# Fitting a minibinder to a pyridoxamine 5'-phosphate oxidase domain protein

The starting design is a 63-residue minibinder that lays a helix across its target, with residues from three strands helping along one side. The target is a pyridoxamine 5'-phosphate oxidase N-terminal domain-containing protein.

Target sequence: MVEITEELKKLIEEHALGFATVDESGNPHNIAVGDVKVISEDQLIIGDVYLVETIKNIQKNNNVSLVVWNKDWEDNCIGYELKGTAEHFSEGEWFEKAKKIHEGFPVKGAVIVTINKIKKLAVGNP

Starting binder sequence: GVETYKVKFPNGIIEITKDGDNIFITAEYKTKKGIKTLKFKTKDPEQANFFLFQVKKIIKQNQ

Predicted starting complex, target first:
């Protein structure tokens, strides 16, 4: 059972995330995305502002992976890998939500990521 | 044609102009140390995406 905790939500919404997709040849494509919002216990919304190759990849293979971490290496080193599936919406409620989150930006759609596995990368103090 | 977008903030503005494959981004915003201007040009859409995120975050941090 997957649940995005408040700790993870804060980390996601305050940092850029690595966002990995695969192209039709199976090669990885990994970019940094920001302004990602948690919209439920297992879903993220990402605004499609010029995400050309990423969207092309998702439409062929919807498996994705994201990574997020903080830079507080001495105080609180926290990181997570998030695996799931992505879907692109160029109309409807998700698109309208993305336009509202990124008001004024040339948003062409919403990428909704449904997370099915969360892996904590950092461990606490021994 | 030429597409132009203006994204307004209480303390600044981002202007985006897309002319063919060229994407031009200008950000102007107020900080405690004065007015700052950033300019960026690229033909890579996903590079533009990251720059837009970066300047949006900078503008909001200076509010």
């Amino acid at each position: 059972m997957v649940e995005i905790t408040e700790e993870l939500k804060k980390l996601i919404e305050e940092h850029a995330l690595g966002f990995a997709t695969v192209d039709e040849s199976g090669n990885p494509h990994n970019i940094a995305v920001g302004d990602v919002k948690v919209i439920s216990e297992d879903q993220l919304i990402i605004g499609d502002v010029y995400l050309v190759e990423t969207i092309k990849n998702i439409q062929k293979n919807n498996n994705v992976s994201l990574v997020v971490w903080n830079k507080d290496w001495e105080d609180n080193c926290i990181g997570y890998e998030l695996k799931g599936t992505a879907e692109h919406f160029s109309e409807g409620e998700w698109f309208e939500k993305a336009k509202k989150i990124h008001e004024g930006f040339p948003v062409k759609g919403a990428v909704i990521v449904t997370i099915n596995k969360i892996k904590k990368l950092a461990v606490g103090n021994p | 044609g030429v597409e132009t977008y203006k994204v307004k903030f209480p303390n600044g503005i981002i202007e985006i102009t897309k002319d063919g494959d060229n994407i031009f981004i200008t950000a102007e915003y107020k900080t405690k140390k004065g007015i700052k201007t950033l300019k960026f040009k690229t033909k890579d859409p996903e590079q533009a995406n990251f720059f837009l995120f970066q300047v949006k975050k900078i503008i909001k941090q200076n509010q």

The binder's strands cover the target's Y50 and its G104–P106 loop. Along the binder's helix, E46 hydrogen-bonds to target H29 and T54, F53 lies over target G34, and K56 forms a salt bridge with target D35.

All structures and binding effects here are computed, not measured, and could be mistaken. Each variant is compared with the template, the best design so far, and its changes carry forward only if it ranks higher. Changes always refer to binder residues.

## Around the target's D35 and Y50

What happens with I14L in the second strand and K56Q in the helix? The variant ranks lower. Binder L14 only grazes target F105, where isoleucine rested against it. Binder Q56 still hydrogen-bonds to target D35, but a neutral amide cannot form a salt bridge. Either loss could matter.

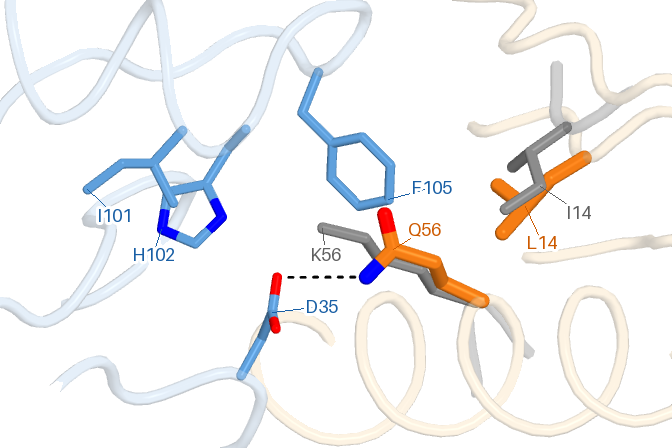
K56Q and I14L near target D35 and F105, with old side chains gray, new ones orange and target residues blue. The close-ups each come from a single predicted structure, whose polar contacts are dashed; the description keeps to bonds found in a majority of the models.

And N49Q with F50Y, in the middle of the helix? The calculation favors this pair, which joins the template. Binder N49 hydrogen-bonded to the backbone of target V49; the longer glutamine also reaches the backbone of target G47 and Y50. The binder's new tyrosine extends its contact from target A32 to A16 and V33. Both plausibly help, though their shares cannot be separated.

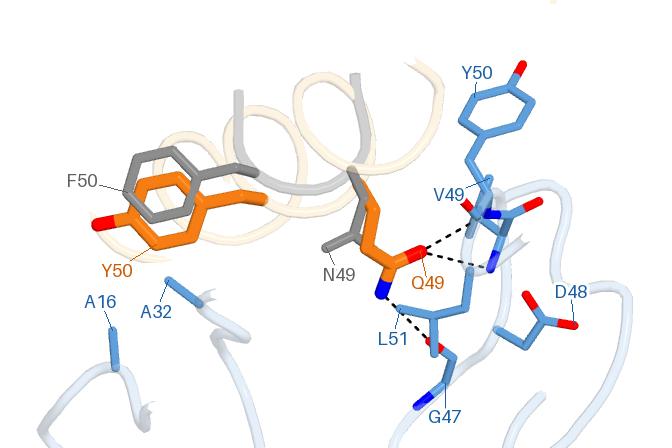
N49Q and F50Y with target A16, A32 and G47–L51.

## Along the binder's helix

How do the helix changes E46H, F53S and K57T fare? They rank far lower. Histidine keeps hydrogen bonds to target T54 but loses the one to H29. Serine touches only target G34, leaving the rest of phenylalanine's patch, including D35, H102 and F105. Threonine gives up lysine's hydrogen bond to the target's E14 backbone.

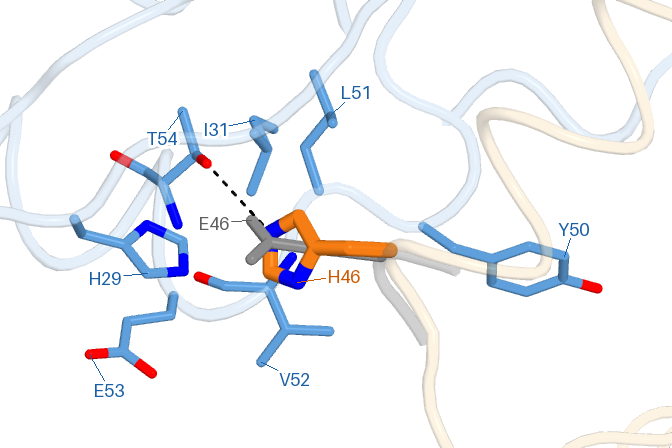
E46H among target H29, I31 and Y50–T54.

What about A48G, F53M and K56I? This variant is far inferior by the score. Binder position 48 hardly meets the target either way, though glycine can weaken a helix. Methionine retains part of phenylalanine's footprint. Isoleucine keeps contact with target F105 but loses lysine's salt bridge to D35 and hydrogen bonds to I101 and H102, a likely cost.

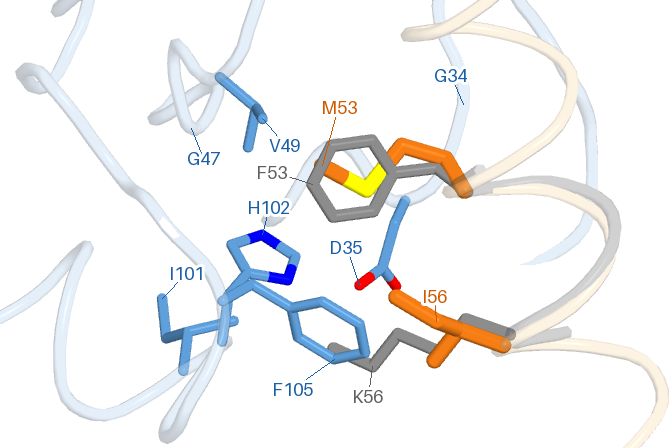
F53M and K56I near target G34, D35, H102 and F105.

## The binder's first strand and the helix beside it

Does the ranking move with K6N and V7Q in the first strand? It falls sharply. Binder position 6 remains marginal. Glutamine gains a hydrogen bond to the target's E103 backbone but loses valine's contact with G104, and binder F9 comes off target F105. A polar group may sit poorly on this nonpolar patch.

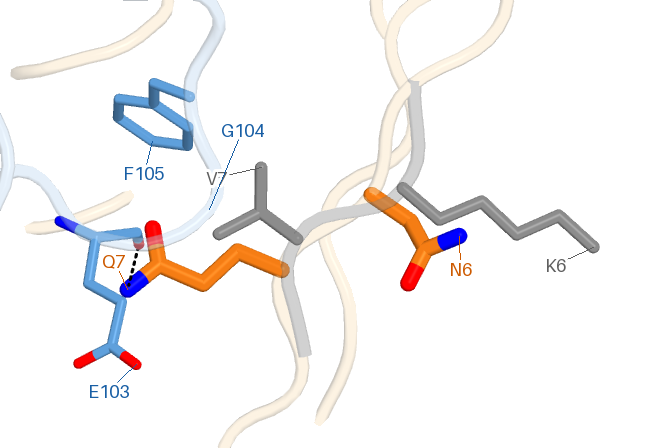
V7Q and K6N beside target E103, G104 and F105.

How do the hydrophobic swaps V7I and F53L compare? The calculation strongly disfavors them. Isoleucine meets target G104 and F105 as valine did, and leucine keeps phenylalanine's partners except target V49. Contacts this similar do not explain so large a drop.

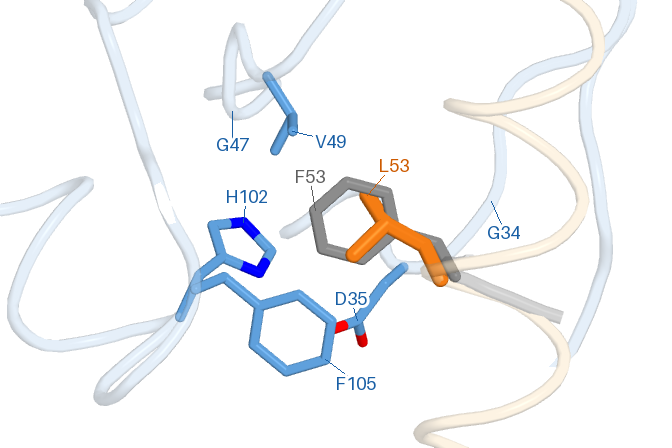
F53L with target G34, D35, V49, H102 and F105.

What comes of K8N in the first strand and P45A early in the helix? The variant ranks about level, so the template stays. Binder position 8 has no lasting target contact in either form. Alanine only brushes target Y50 and V52, where proline sat snugly, suggesting that this contact contributes little.

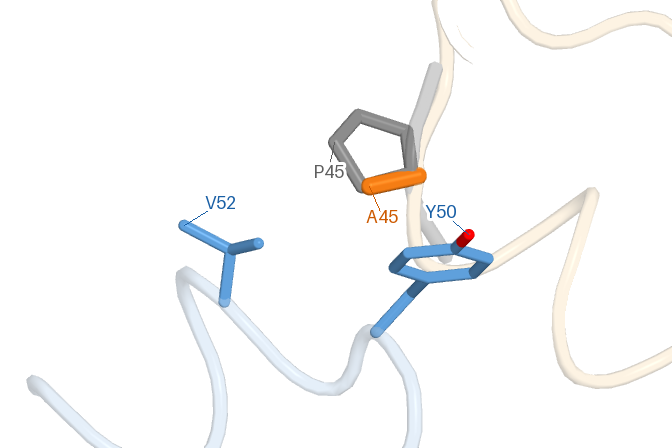
P45A next to target Y50 and V52.

Where do Y5E and F9H, both in the first strand, leave the design? It ranks much lower. Glutamate still lies against target P106, but brings a charge to a nonpolar ring. Histidine loses phenylalanine's contact with target F105. Both make this face more polar, a possible reason for the drop.

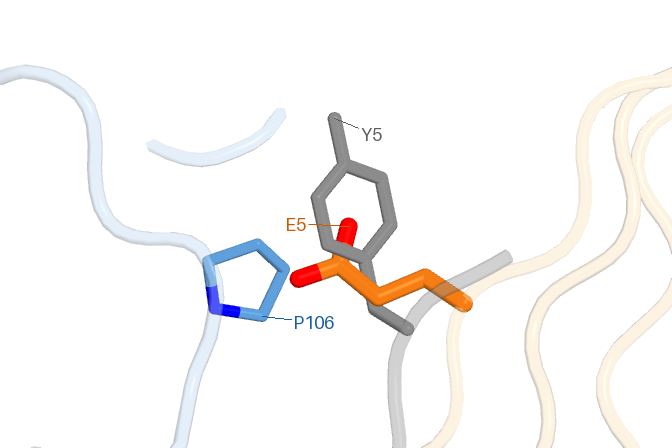
Y5E beside target P106.

What of F9Y in the strand, with F53Y and K57F in the helix? The result is greatly inferior by the score. Binder Y9 scarcely reaches target F105, and binder Y53 keeps target G34 and D35 but loses V49, H102 and F105. The added hydroxyls may be hard to accommodate. Binder F57 cannot supply lysine's hydrogen bond to the target's E14 backbone.

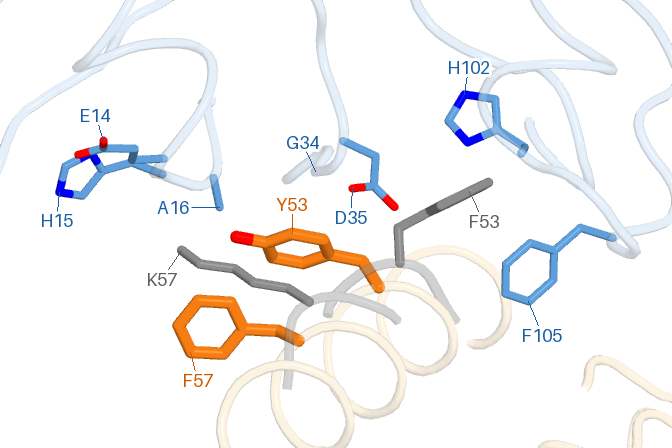
F53Y and K57F near target E14, G34, D35 and F105.

## The helix and the target's loops

How does the helix respond to P45E, Y50F and Q54K? This variant ranks lower. Glutamate keeps proline's contacts with target Y50 and V52, and phenylalanine keeps tyrosine's with target A16, A32 and V33. Lysine loses only a faint touch on target A16 and G34, while binder K18 leaves target Y50. These small differences offer no clear cause.

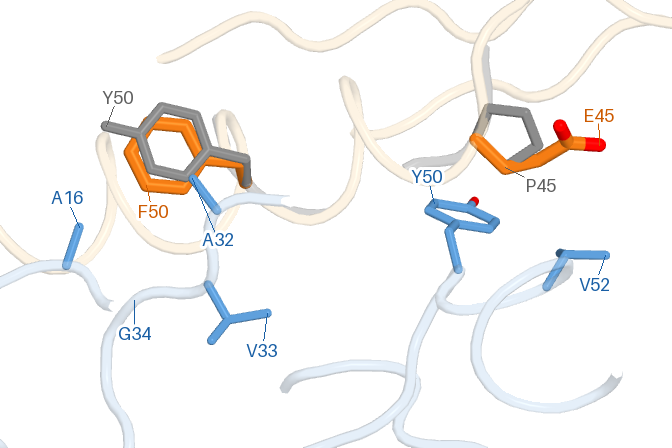
Y50F and P45E with target A16, A32, V33, Y50 and V52.

What follows from P45V, F53N and K56A? The variant is heavily disfavored, and the calculation cannot place it reliably on the target, so its contacts are unknown. Chemically, it removes both the nonpolar cover over target G34 and F105 and the charge that paired with D35, which may be too much to lose together.

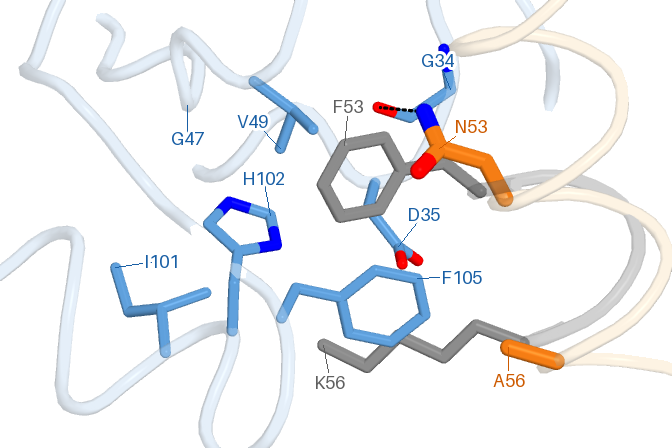
F53N and K56A with target G34, D35, H102 and F105.

And I23V in the third strand, with E46L in the helix? The pair ranks far below the template. Valine still meets target Y50. Leucine touches only target I31 and cannot make glutamate's hydrogen bonds to H29 and T54. Binder Q49 also loses its bonds to the target's G47 and V49 backbone, hinting that E46 helps seat this part of the helix.

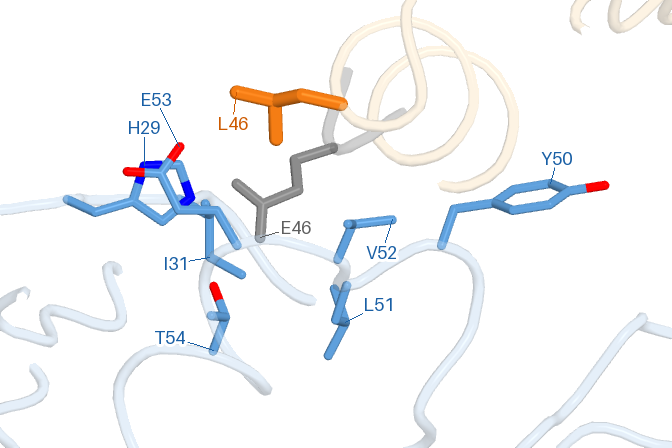
E46L near target H29, I31 and T54.

What do Y5T, Y50F and F53M do together? They are neither favored nor disfavored, and none is kept. Threonine loosens the strand's contact with target P106. Binder F50 retains target A16, A32 and V33, and binder M53 covers target G34, D35 and F105 while losing V49 and H102. In this combination, neither the hydroxyl at binder position 50 nor the ring at 53 seems essential.

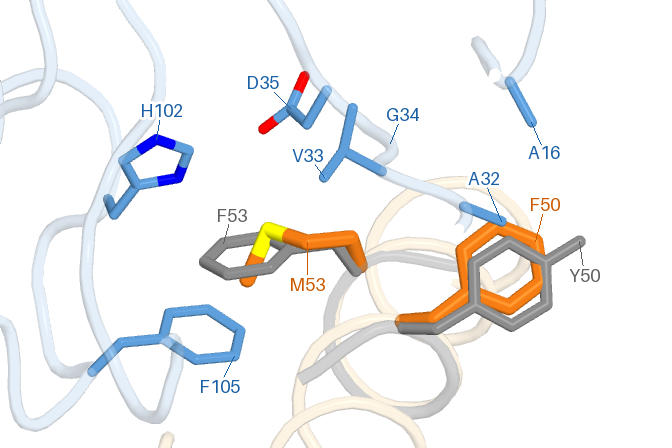
F53M and Y50F with target A16, A32, G34, D35 and F105.

What is the effect of E46R and Q49M in the helix? The variant ranks far lower, with no dependable binding arrangement predicted. Arginine reverses the charge of the group that bonded to target H29 and T54, and methionine lacks the amide that suited the target's G47–Y50 backbone. Disrupting both polar sites may explain the result.

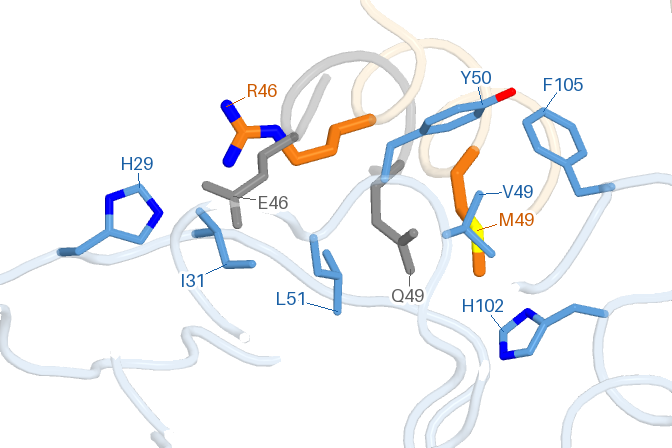
E46R and Q49M near target H29, I31 and V49–L51.

## The binder's strands and helix between target Y50 and F105

How do I14V in the second strand and L52N in the helix turn out? By the score, they are much inferior. The shorter valine no longer reaches target F105. Leucine spanned target V49, Y50 and F105, whereas asparagine keeps only F105. Thinner nonpolar cover between the two aromatic rings is a reasonable explanation.

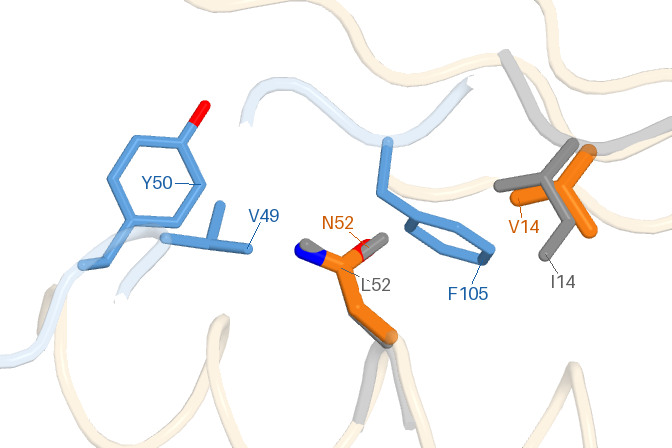
L52N and I14V with target V49, Y50 and F105.

What about Y5V in the first strand, with F53M and Q54Y in the helix? The variant ranks higher and becomes the template. Valine keeps the contact with target P106 and generally suits a strand. Methionine covers target G34, D35 and F105, while binder Y54 has no persistent target contact. Binder Q49 now also rests against target V49, but the contacts do little to explain the gain. F53M has appeared in level and much lower variants too, so it cannot take the credit alone.

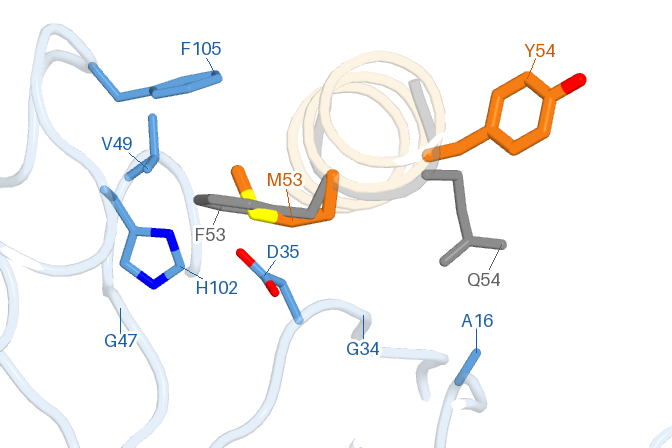
F53M and Q54Y near target A16, G34, D35 and F105.

Where does K18F in the second strand, with Y50F and L52A in the helix, fall? The calculation disfavors it. Binder F18 and F50 keep their predecessors' partners, but alanine loses leucine's contact with target Y50. Binder F9 and I14 also leave target F105, so a smaller side chain at 52 may loosen the whole cluster.

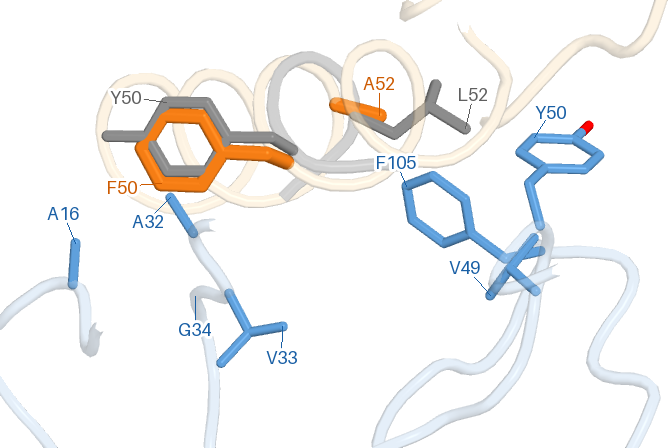
Y50F and L52A with target A16, A32, V33, Y50 and F105.

What happens with F9G in the first strand and E46Q in the helix? The design ranks far lower. Glycine gives up the contact with target F105, and binder I14 loses it too. Glutamine resembles glutamate in shape, yet touches only target I31 and loses the hydrogen bonds to H29 and T54. The charged carboxylate may matter here, though F9G could also account for the drop.

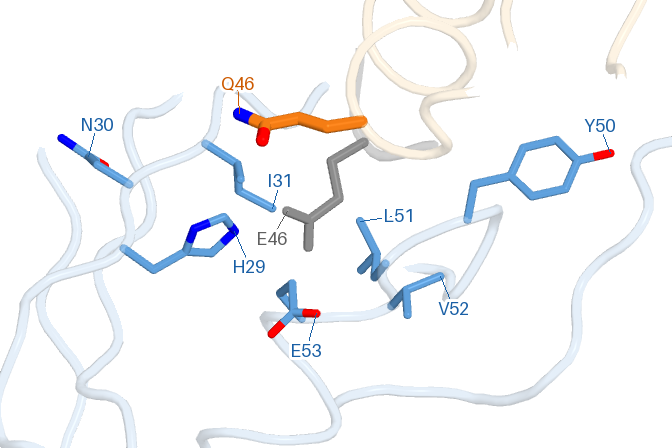
E46Q near target H29, I31 and L51.

## What this target wants from a binder

The best design carries Y5V, N49Q, F50Y, F53M and Q54Y. It ranks far above the start, and its interface is predicted with confidence.

Final binder sequence: GVETVKVKFPNGIIEITKDGDNIFITAEYKTKKGIKTLKFKTKDPEQAQYFLMYVKKIIKQNQ

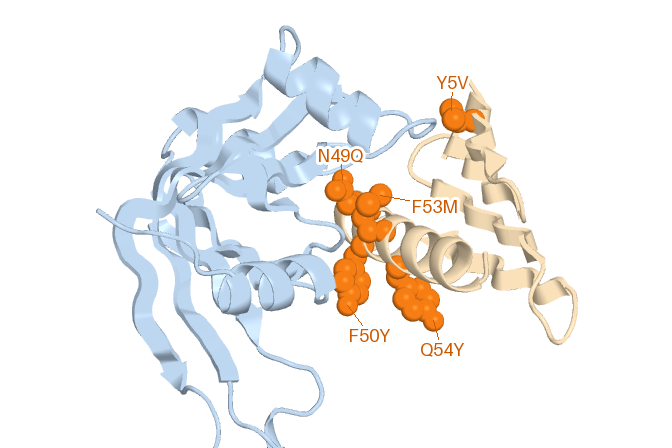
The final complex, with the target pale blue, the binder pale orange and side chains that differ from the start as orange spheres.

Because changes came in groups, preferences at single positions are inferences. The predictions favor three polar anchors on the binder's helix: glutamate at 46 for target H29 and T54, glutamine at 49 for the target's G47–Y50 backbone, and lysine at 56 for target D35, I101 and H102. Binder K57 adds a bond to the target's E14 backbone.

Around these, they favor nonpolar cover. Binder V5, V7, F9 and I14 lie along the target's G104–P106 loop, while binder I16 and L52 link that loop to target Y50. Binder position 50 suits an aromatic ring over target A16, A32 and V33, with tyrosine in the best design. At binder position 53, methionine or phenylalanine fits over target G34, D35 and F105. Binder positions 8 and 45 appear more forgiving.

The predictions argue against replacing binder E46 or K56, shrinking L52, or adding polar groups at positions 7, 9 and 53. Even conservative hydrophobic swaps near target F105 come with lower rankings, so shape seems to matter there as much as chemical class.